# Fitting a nanobody to a ubiquitin-like domain

How should a binder approach a surface where oily side chains sit among charged ones, beside an exposed stretch of backbone? Covering nonpolar groups is generally favorable, but polar groups that lose their water need new partners. A site on a ubiquitin-like domain-containing protein from Eubacteriales poses this problem.

Target sequence: MILVEVQVPVLNRRYDFELDEESLVADLTELVAELIREKEELTGKTEKHCFYVLEQERILREDETLEQQGVRNGNILYLI

Starting nanobody: EVQLVESGGGLVQAGGSLRLSCVASGITDPLKRMAWYRQPPGNERDWVATIDPKLKTYADSVKGRFTVSRDNAKNTLYLQMNSLEPEDTATYYCWDNERRIWGQGTLVTVSS

Folding the sequences together gives this model.
Amino acid sequence: MILVEVQVPVLNRRYDFELDEESLVADLTELVAELIREKEELTGKTEKHCFYVLEQERILREDETLEQQGVRNGNILYLI
Amino acid sequence: EVQLVESGGGLVQAGGSLRLSCVASGITDPLKRMAWYRQPPGNERDWVATIDPKLKTYADSVKGRFTVSRDNAKNTLYLQMNSLEPEDTATYYCWDNERRIWGQGTLVTVSS
């Protein structure tokens, strides 16, 4: 697992996560979004989200892993 | 019937360590998202840590001191607690998010 900071701009909040870098980005975004919505007691369903990696200045591809896309410990991911 | 049973609580001096266990019985499907909560005496139940197969996250108050882990072969969730402080005194509960069930809890007392 790698340690990343997940920032959620619409909530103006940040969270520390250890993520499995060998999992698909599509799976990770879903799991992270669901957990954040539960913690913040938000209503409605978890919708499709993307990770934007600040250090790489790009949106991650959903069909590849964090490791395949070079995400490292200490990186900052925006959940958008 | 699915049950969660916590163990490993006890009395420990500040600076010490404990390892809690949560054994899930009656399970036919693998454990997915699990969590530890704690209830200090006279207070509400507070979230401590969450684990699933692909992520872990911790409350700020325990980050760097506590480690959540699991043994899928044994259907067991663990909480390794290091550098314990008196404010960690609480009853610790295991939570299965998918099945929405609690364990009965295990008491941890940290003395100065």
């Amino acid at each position: 697992m790698i340690l990343v900071e997940v920032q959620v701009p619409v909530l103006n909040r940040r969270y520390d996560f250890e993520l499995d870098e060998e999992s698909l980005v599509a799976d990770l975004t879903e799991l992270v979004a669901e957990l954040i919505r539960e913690k913040e007691e938000l209503t409605g369903k978890t919708e499709k989200h993307c990770f934007y990696v600040l250090e790489q200045e790009r949106i991650l591809r959903e069909d590849e892993t964090l490791e395949q896309q070079g995400v490292r410990n200490g990186n900052i991911l925006y959940l958008i | 019937e699915v049950q969660l049973v916590e163990s490993g609580g006890g009395l420990v001096q500040a600076g010490g360590s404990l390892r809690l266990s949560c054994v899930a019985s009656g399970i036919t499907d693998p454990l997915k998202r699990m969590a530890w909560y704690r209830q200090p005496p006279g207070n509400e139940r507070d979230w401590v840590a969450t684990i699933d197969p692909k992520l872990k996250t911790y409350a700020d108050s325990v980050k760097g001191r506590f480690t959540v882990s699991r043994d899928n072969a044994k259907n067991t969730l663990y909480l390794q607690m290091n550098s314990l402080e008196p404010e960690d005194t609480a009853t610790y509960y295991c939570w299965d998010n998918e099945r929405r069930i609690w364990g009965q809890g295990t008491l941890v007392t940290v003395s100065s």

All structures and binding changes here come from a model's predictions, and none is measured. Numbering runs sequentially along each chain, without an antibody scheme. Every replacement is in the binder, and each round is compared with the parent, the best design so far.

## 1. K54R

In the binder's CDR2 loop, K54 forms a salt bridge with target D27, touches S23 and L31, and bonds backbone to backbone with D20. What does arginine do here?

Prediction: Predicted binding is stronger, and K54R is carried forward. The D27 bridge disappears, while binder R33 gains bridges to target E34 and E38, and binder D52 meets target L31. The benefit may come from this wider rearrangement.

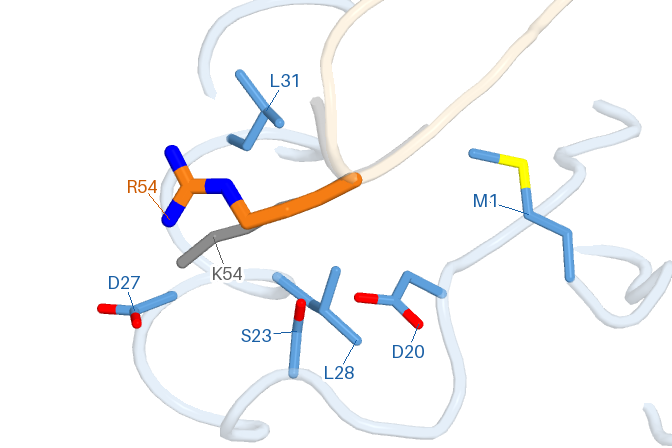
K54R, with the old side chain in gray, the new one in orange, and target residues including D20, S23, D27 and L31 in blue. Each close-up shows one of several predicted models, with close polar atoms joined by dashes; the text follows the consensus of the predictions, so the two can differ.

## 2. R54K + T57M

Binder R54 touches target S23 and L31. Also in CDR2, T57 rests on target F17 and hydrogen-bonds to the D16 backbone. How do lysine and methionine compare?

Prediction: Predicted binding is about the same, so the parent stays. M57 reaches target Y15, F17, L35 and K39, and K54 recovers the D27 bridge. Given round 1, broader packing at 57 may offset the return to lysine.

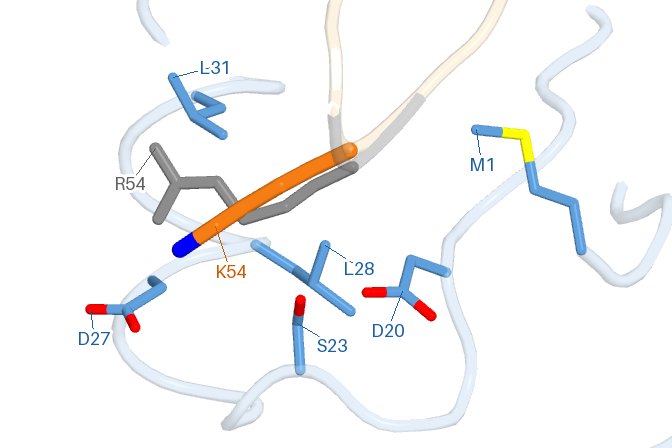
R54K beside target D20, S23, D27 and L31.

## 3. R33M + K56N

In CDR1, R33 bridges to target E34 and E38 and leans on L35. In CDR2, K56 touches target M1 and pairs with the E18 backbone. What if both become neutral?

Prediction: The pair weakens predicted binding. M33 keeps the L35 contact but cannot form salt bridges, while N56 adds a hydrogen bond to E18. Lost charge pairing is a plausible cause, though neither replacement is tested alone.

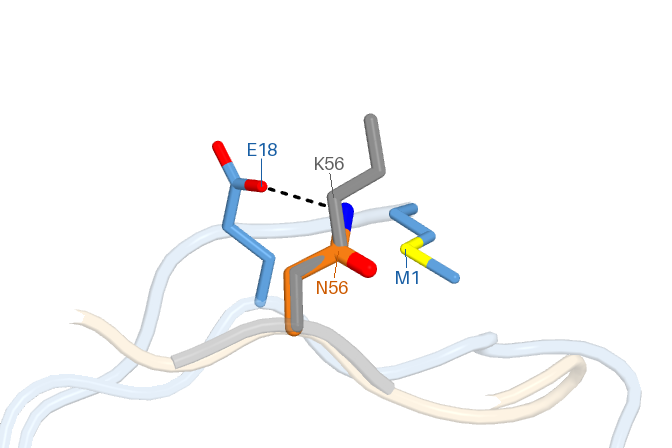
K56N beside target M1 and E18.

## 4. D29E + R54V

D29 in CDR1 has no steady target partner, and binder R54 lies against target S23 and L31. What follows from a longer acid and a short, branched side chain?

Prediction: Predicted binding is weaker. E29 also finds no steady partner, and V54 touches target L28 and L31. Binder R33 loses target E34 and binder L55 loses target L19, suggesting a less favorable seating.

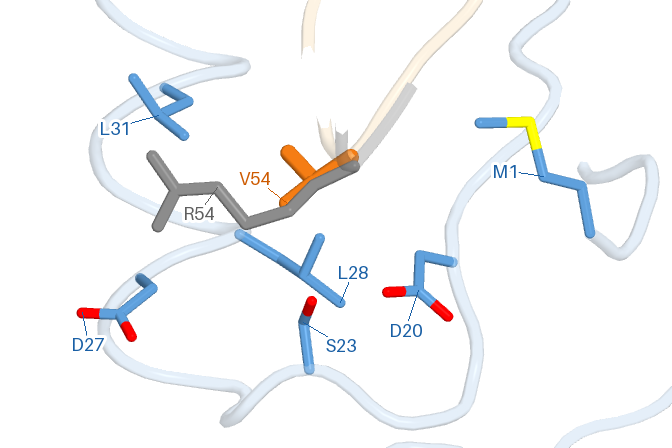
R54V with target S23, L28 and L31.

## 5. T57Y + N97H

Binder T57 contacts target F17 and the D16 backbone, while N97 in CDR3 makes no steady contact. How does a ring at each position fare?

Prediction: Predicted binding strengthens, and both replacements enter the parent. Y57 keeps F17 but gives up the D16 hydrogen bond, and H97 only grazes target E34 and E38. Binder K63 also no longer sits near the like-charged target R14. These contacts do not establish which replacement helps.

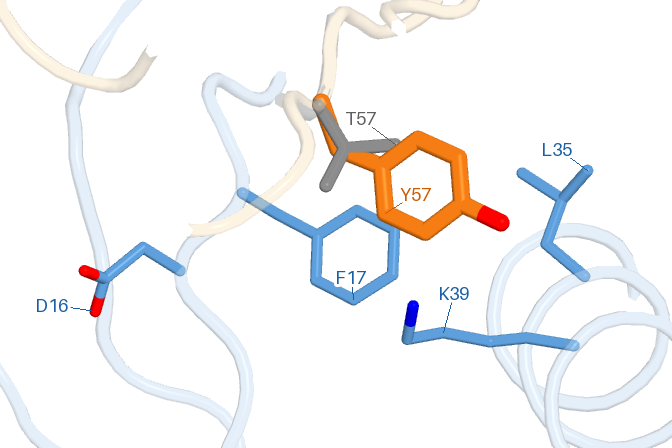
T57Y among target D16, F17, L35 and K39.

## 6. R54H + L55M

Binder R54 now contacts target D20 and L31. Its CDR2 neighbor L55 sits among target F17, L19, L31 and L35. What do histidine and methionine change?

Prediction: Predicted binding is much weaker. H54 gains a hydrogen bond to target S23, but M55 loses L19 and L31. Poorer filling of this hydrophobic patch may be responsible, although histidine could contribute.

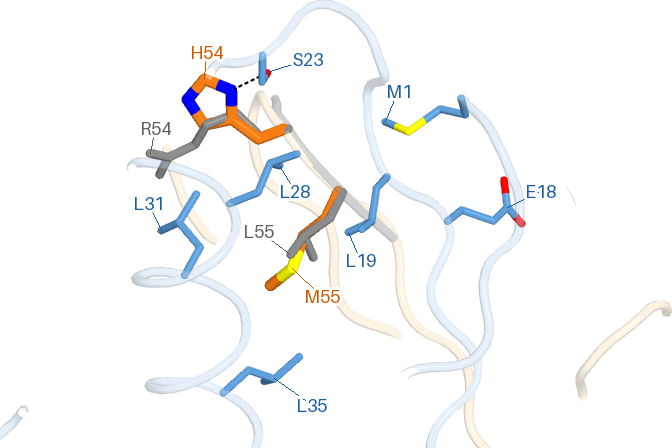
R54H + L55M with target L19, S23, L31 and L35.

## 7. R54T + Y57T

The side chains of binder R54 and Y57 rest on target L31 and F17, respectively. What happens with threonine at both positions?

Prediction: The variant is predicted to bind more weakly. T54 touches target S23 in place of L31, and T57 restores the bond to the target D16 backbone. The smaller side chains probably cover less nonpolar surface.

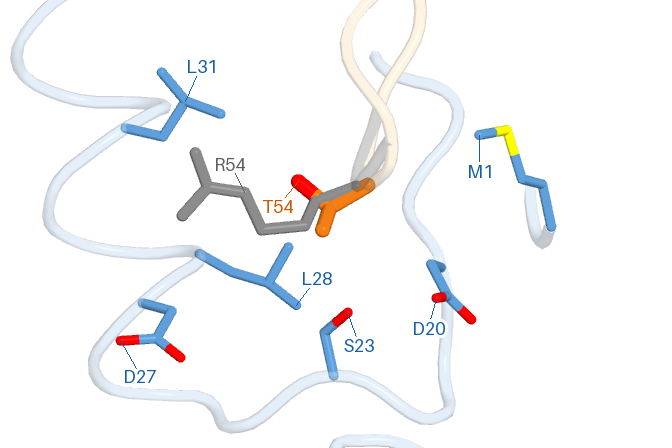
R54T near target D20, S23 and L31.

## 8. P53V + K56H

P53 in CDR2 brushes target M1 and D20, while binder K56 contacts target M1 and E18. How does the loop respond to valine and histidine?

Prediction: Predicted binding becomes far weaker. H56 keeps the old contacts, and both it and binder Y58 gain hydrogen bonds to target E18, so the contacts do not explain the decline. Losing proline's rigidity or lysine's charge might matter.

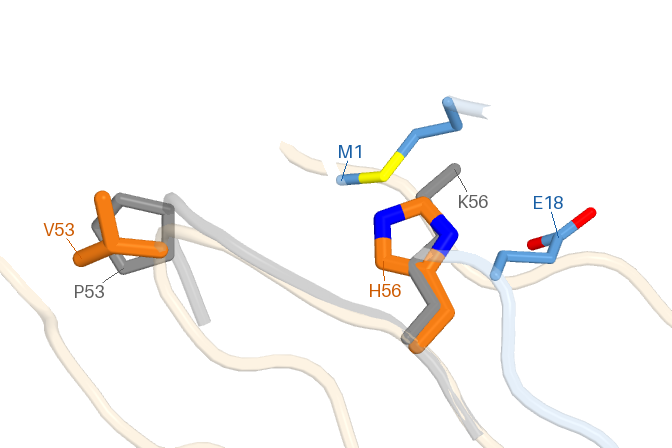
P53V + K56H beside target M1 and E18.

## 9. Y57N

Binder Y57 lies against target F17. What does a small amide do in its place?

Prediction: Weaker binding is predicted, even though N57 keeps F17 and hydrogen-bonds to target K39 and the D16 backbone. Such bonds replace ones already made with water, so they may be worth less here than an aromatic ring.

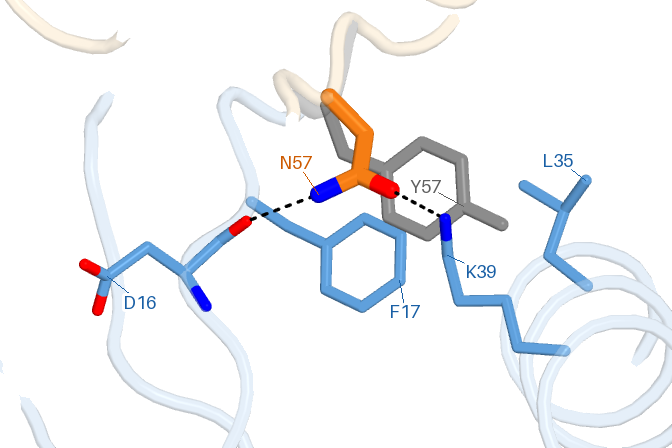
Y57N with target D16, F17 and K39.

## 10. L55V

Binder L55 contacts target F17, L19, L31 and L35. What is the effect of a side chain one carbon smaller?

Prediction: Predicted binding weakens sharply. V55 touches the same residues, so no lost partner explains it. Valine is shorter and branches nearer the backbone, and it likely fills the space less snugly.

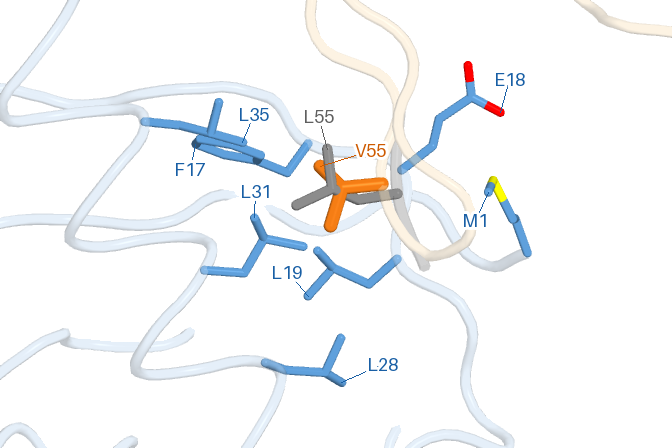
L55V among target F17, L19, L31 and L35.

## 11. R33Y

Binder R33 pairs with target E34 and E38 and touches L35. How does tyrosine fare against this helix?

Prediction: Binding is predicted to be much weaker. Y33 retains L35 and hydrogen-bonds to E38, but the salt bridges vanish. This lone replacement suggests that the glutamates favor a positive partner.

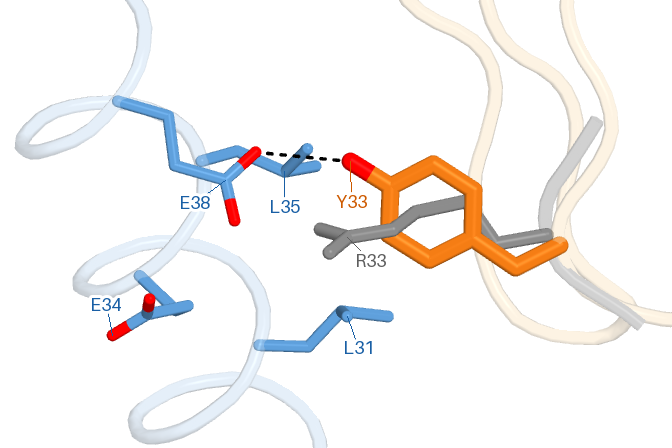
R33Y facing target E34, L35 and E38.

## 12. R54D + Y57Q

Binder R54 contacts target L31 and the D20 backbone, and binder Y57 touches target F17. What do an acid and an amide bring?

Prediction: The result is far weaker predicted binding. D54 hydrogen-bonds to target S23 but puts negative charge near D20, while Q57 still touches F17. Repulsion and loss of the ring may both contribute.

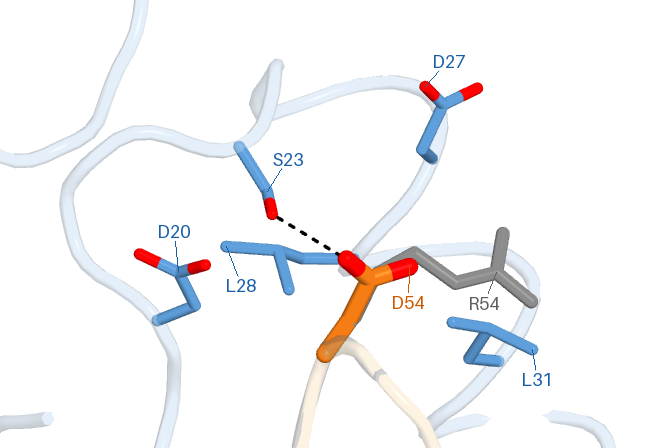
R54D near target D20, S23 and D27.

## 13. R54L + Y57T

Binder R54 leans on target L31, and binder Y57 on target F17. How do leucine and threonine compare?

Prediction: Predicted binding is weaker. L54 touches target D27 and L31, and T57 bonds to the target D16 backbone. Round 7 shares both Y57T and this outcome, so the missing ring is a suspect, and leucine's own effect remains unknown.

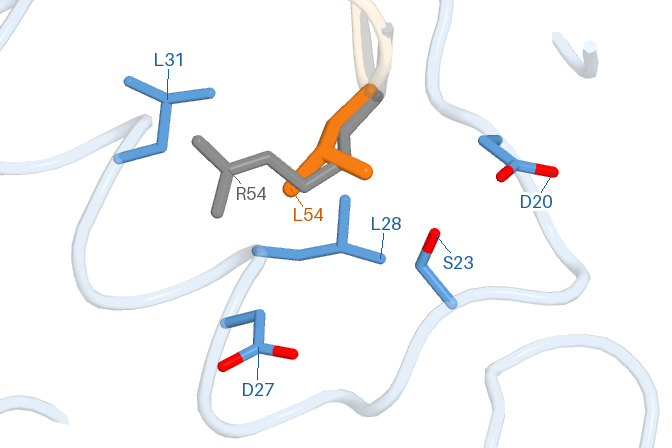
R54L with target D20, D27 and L31.

## 14. D52Y + R54W

In CDR2, D52 and R54 both touch target L31. What happens when both become large aromatics?

Prediction: Predicted binding is much weaker, and the model cannot place the binder reliably. Crowding is possible, but there are no dependable contacts to support that explanation.

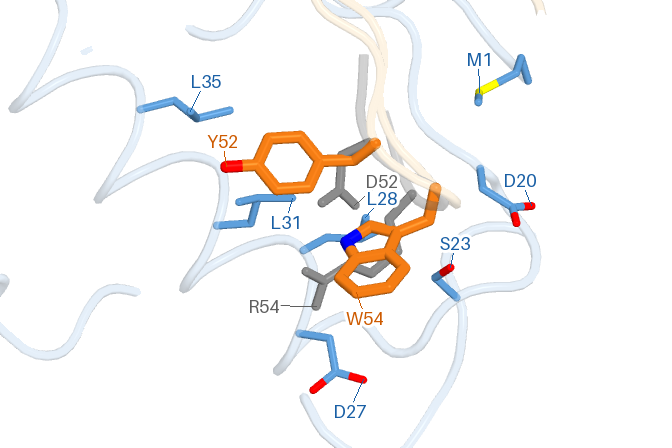
D52Y + R54W with target D27, L31 and L35.

## 15. R54M + Y57F

Binder R54 contacts target D20 and L31, and binder Y57 meets target F17. What comes of removing the charge and the hydroxyl while keeping a long chain and a ring?

Prediction: Predicted binding is stronger, and this variant becomes the parent. M54 keeps the D20 backbone bond and nestles against target S23, D27, L28 and L31. F57 reaches target Y15, F17, L35 and K39. Broader packing at either or both positions probably accounts for the gain.

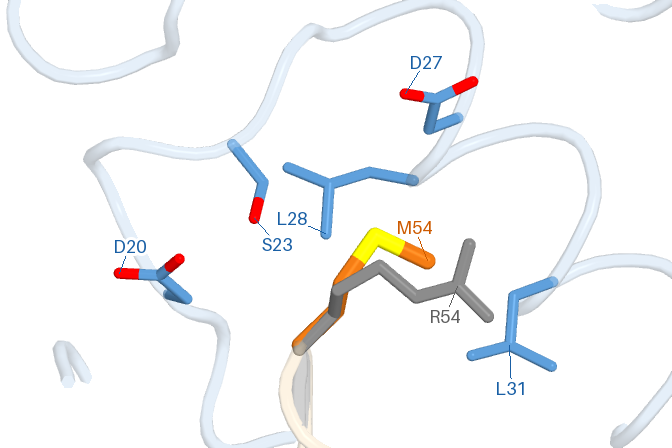
R54M among target S23, D27, L28 and L31.

## 16. M54K

Binder M54 lies against target S23, D27, L28 and L31. How does the original lysine behave in this setting?

Prediction: Lysine makes predicted binding far weaker. K54 forms the D27 salt bridge but loses L28. The bridge apparently fails to repay the lost packing and the cost of partly burying a charge.

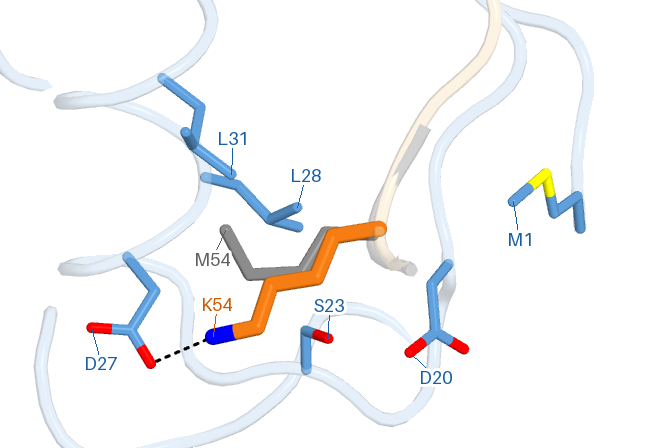
M54K beside target D27, L28 and L31.

## 17. F57L + Y58W

Binder F57 spans target Y15, F17, L35 and K39, while its CDR2 neighbor Y58 only skims target E18. What do leucine and tryptophan do?

Prediction: Much weaker binding is predicted. L57 retains only F17. W58 settles against E18 and binder K56 gains a salt bridge to it, but these additions seem unable to replace phenylalanine's reach. The separate effects are unresolved.

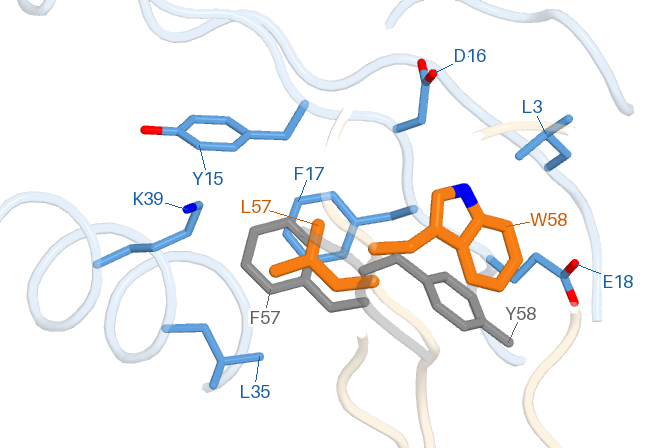
F57L + Y58W with target Y15, F17, E18, L35 and K39.

## What this target wants

The best design comes from round 15. It carries K54M + T57F + N97H relative to the start, and its predicted binding is far stronger, with a confidently modelled interface.

Final nanobody: EVQLVESGGGLVQAGGSLRLSCVASGITDPLKRMAWYRQPPGNERDWVATIDPMLKFYADSVKGRFTVSRDNAKNTLYLQMNSLEPEDTATYYCWDHERRIWGQGTLVTVSS

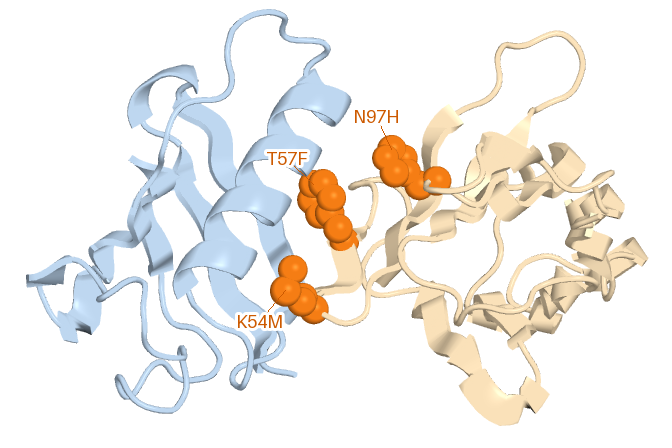
The final complex, with the target in pale blue, the binder in pale orange, and the side chains changed from the start as orange spheres.

The predictions favor an interface carried by CDR2, with the backbones of binder positions 54 and 56 bonded to target D20 and E18. Around those bonds they favor well-fitted nonpolar side chains: flexible methionine at 54 against target L28 and L31, leucine at 55 in the central hydrophobic patch, and an aromatic ring at 57 beside target F17.

Positive charges flank this core. Binder R33 pairs with target E34 and E38, and framework K63 pairs with target D16. The favored design also keeps binder D52, P53, K56 and Y58 and carries H97, although none of these is tested alone.

The predictions argue against shortening binder L55, neutralizing R33, or exchanging the ring at 57 for a small polar group. They also disfavor lysine at 54 and, on evidence from paired replacements, an acid there or bulky rings at both 52 and 54. At this site, an added hydrogen bond or salt bridge is a poor reason to give up close packing.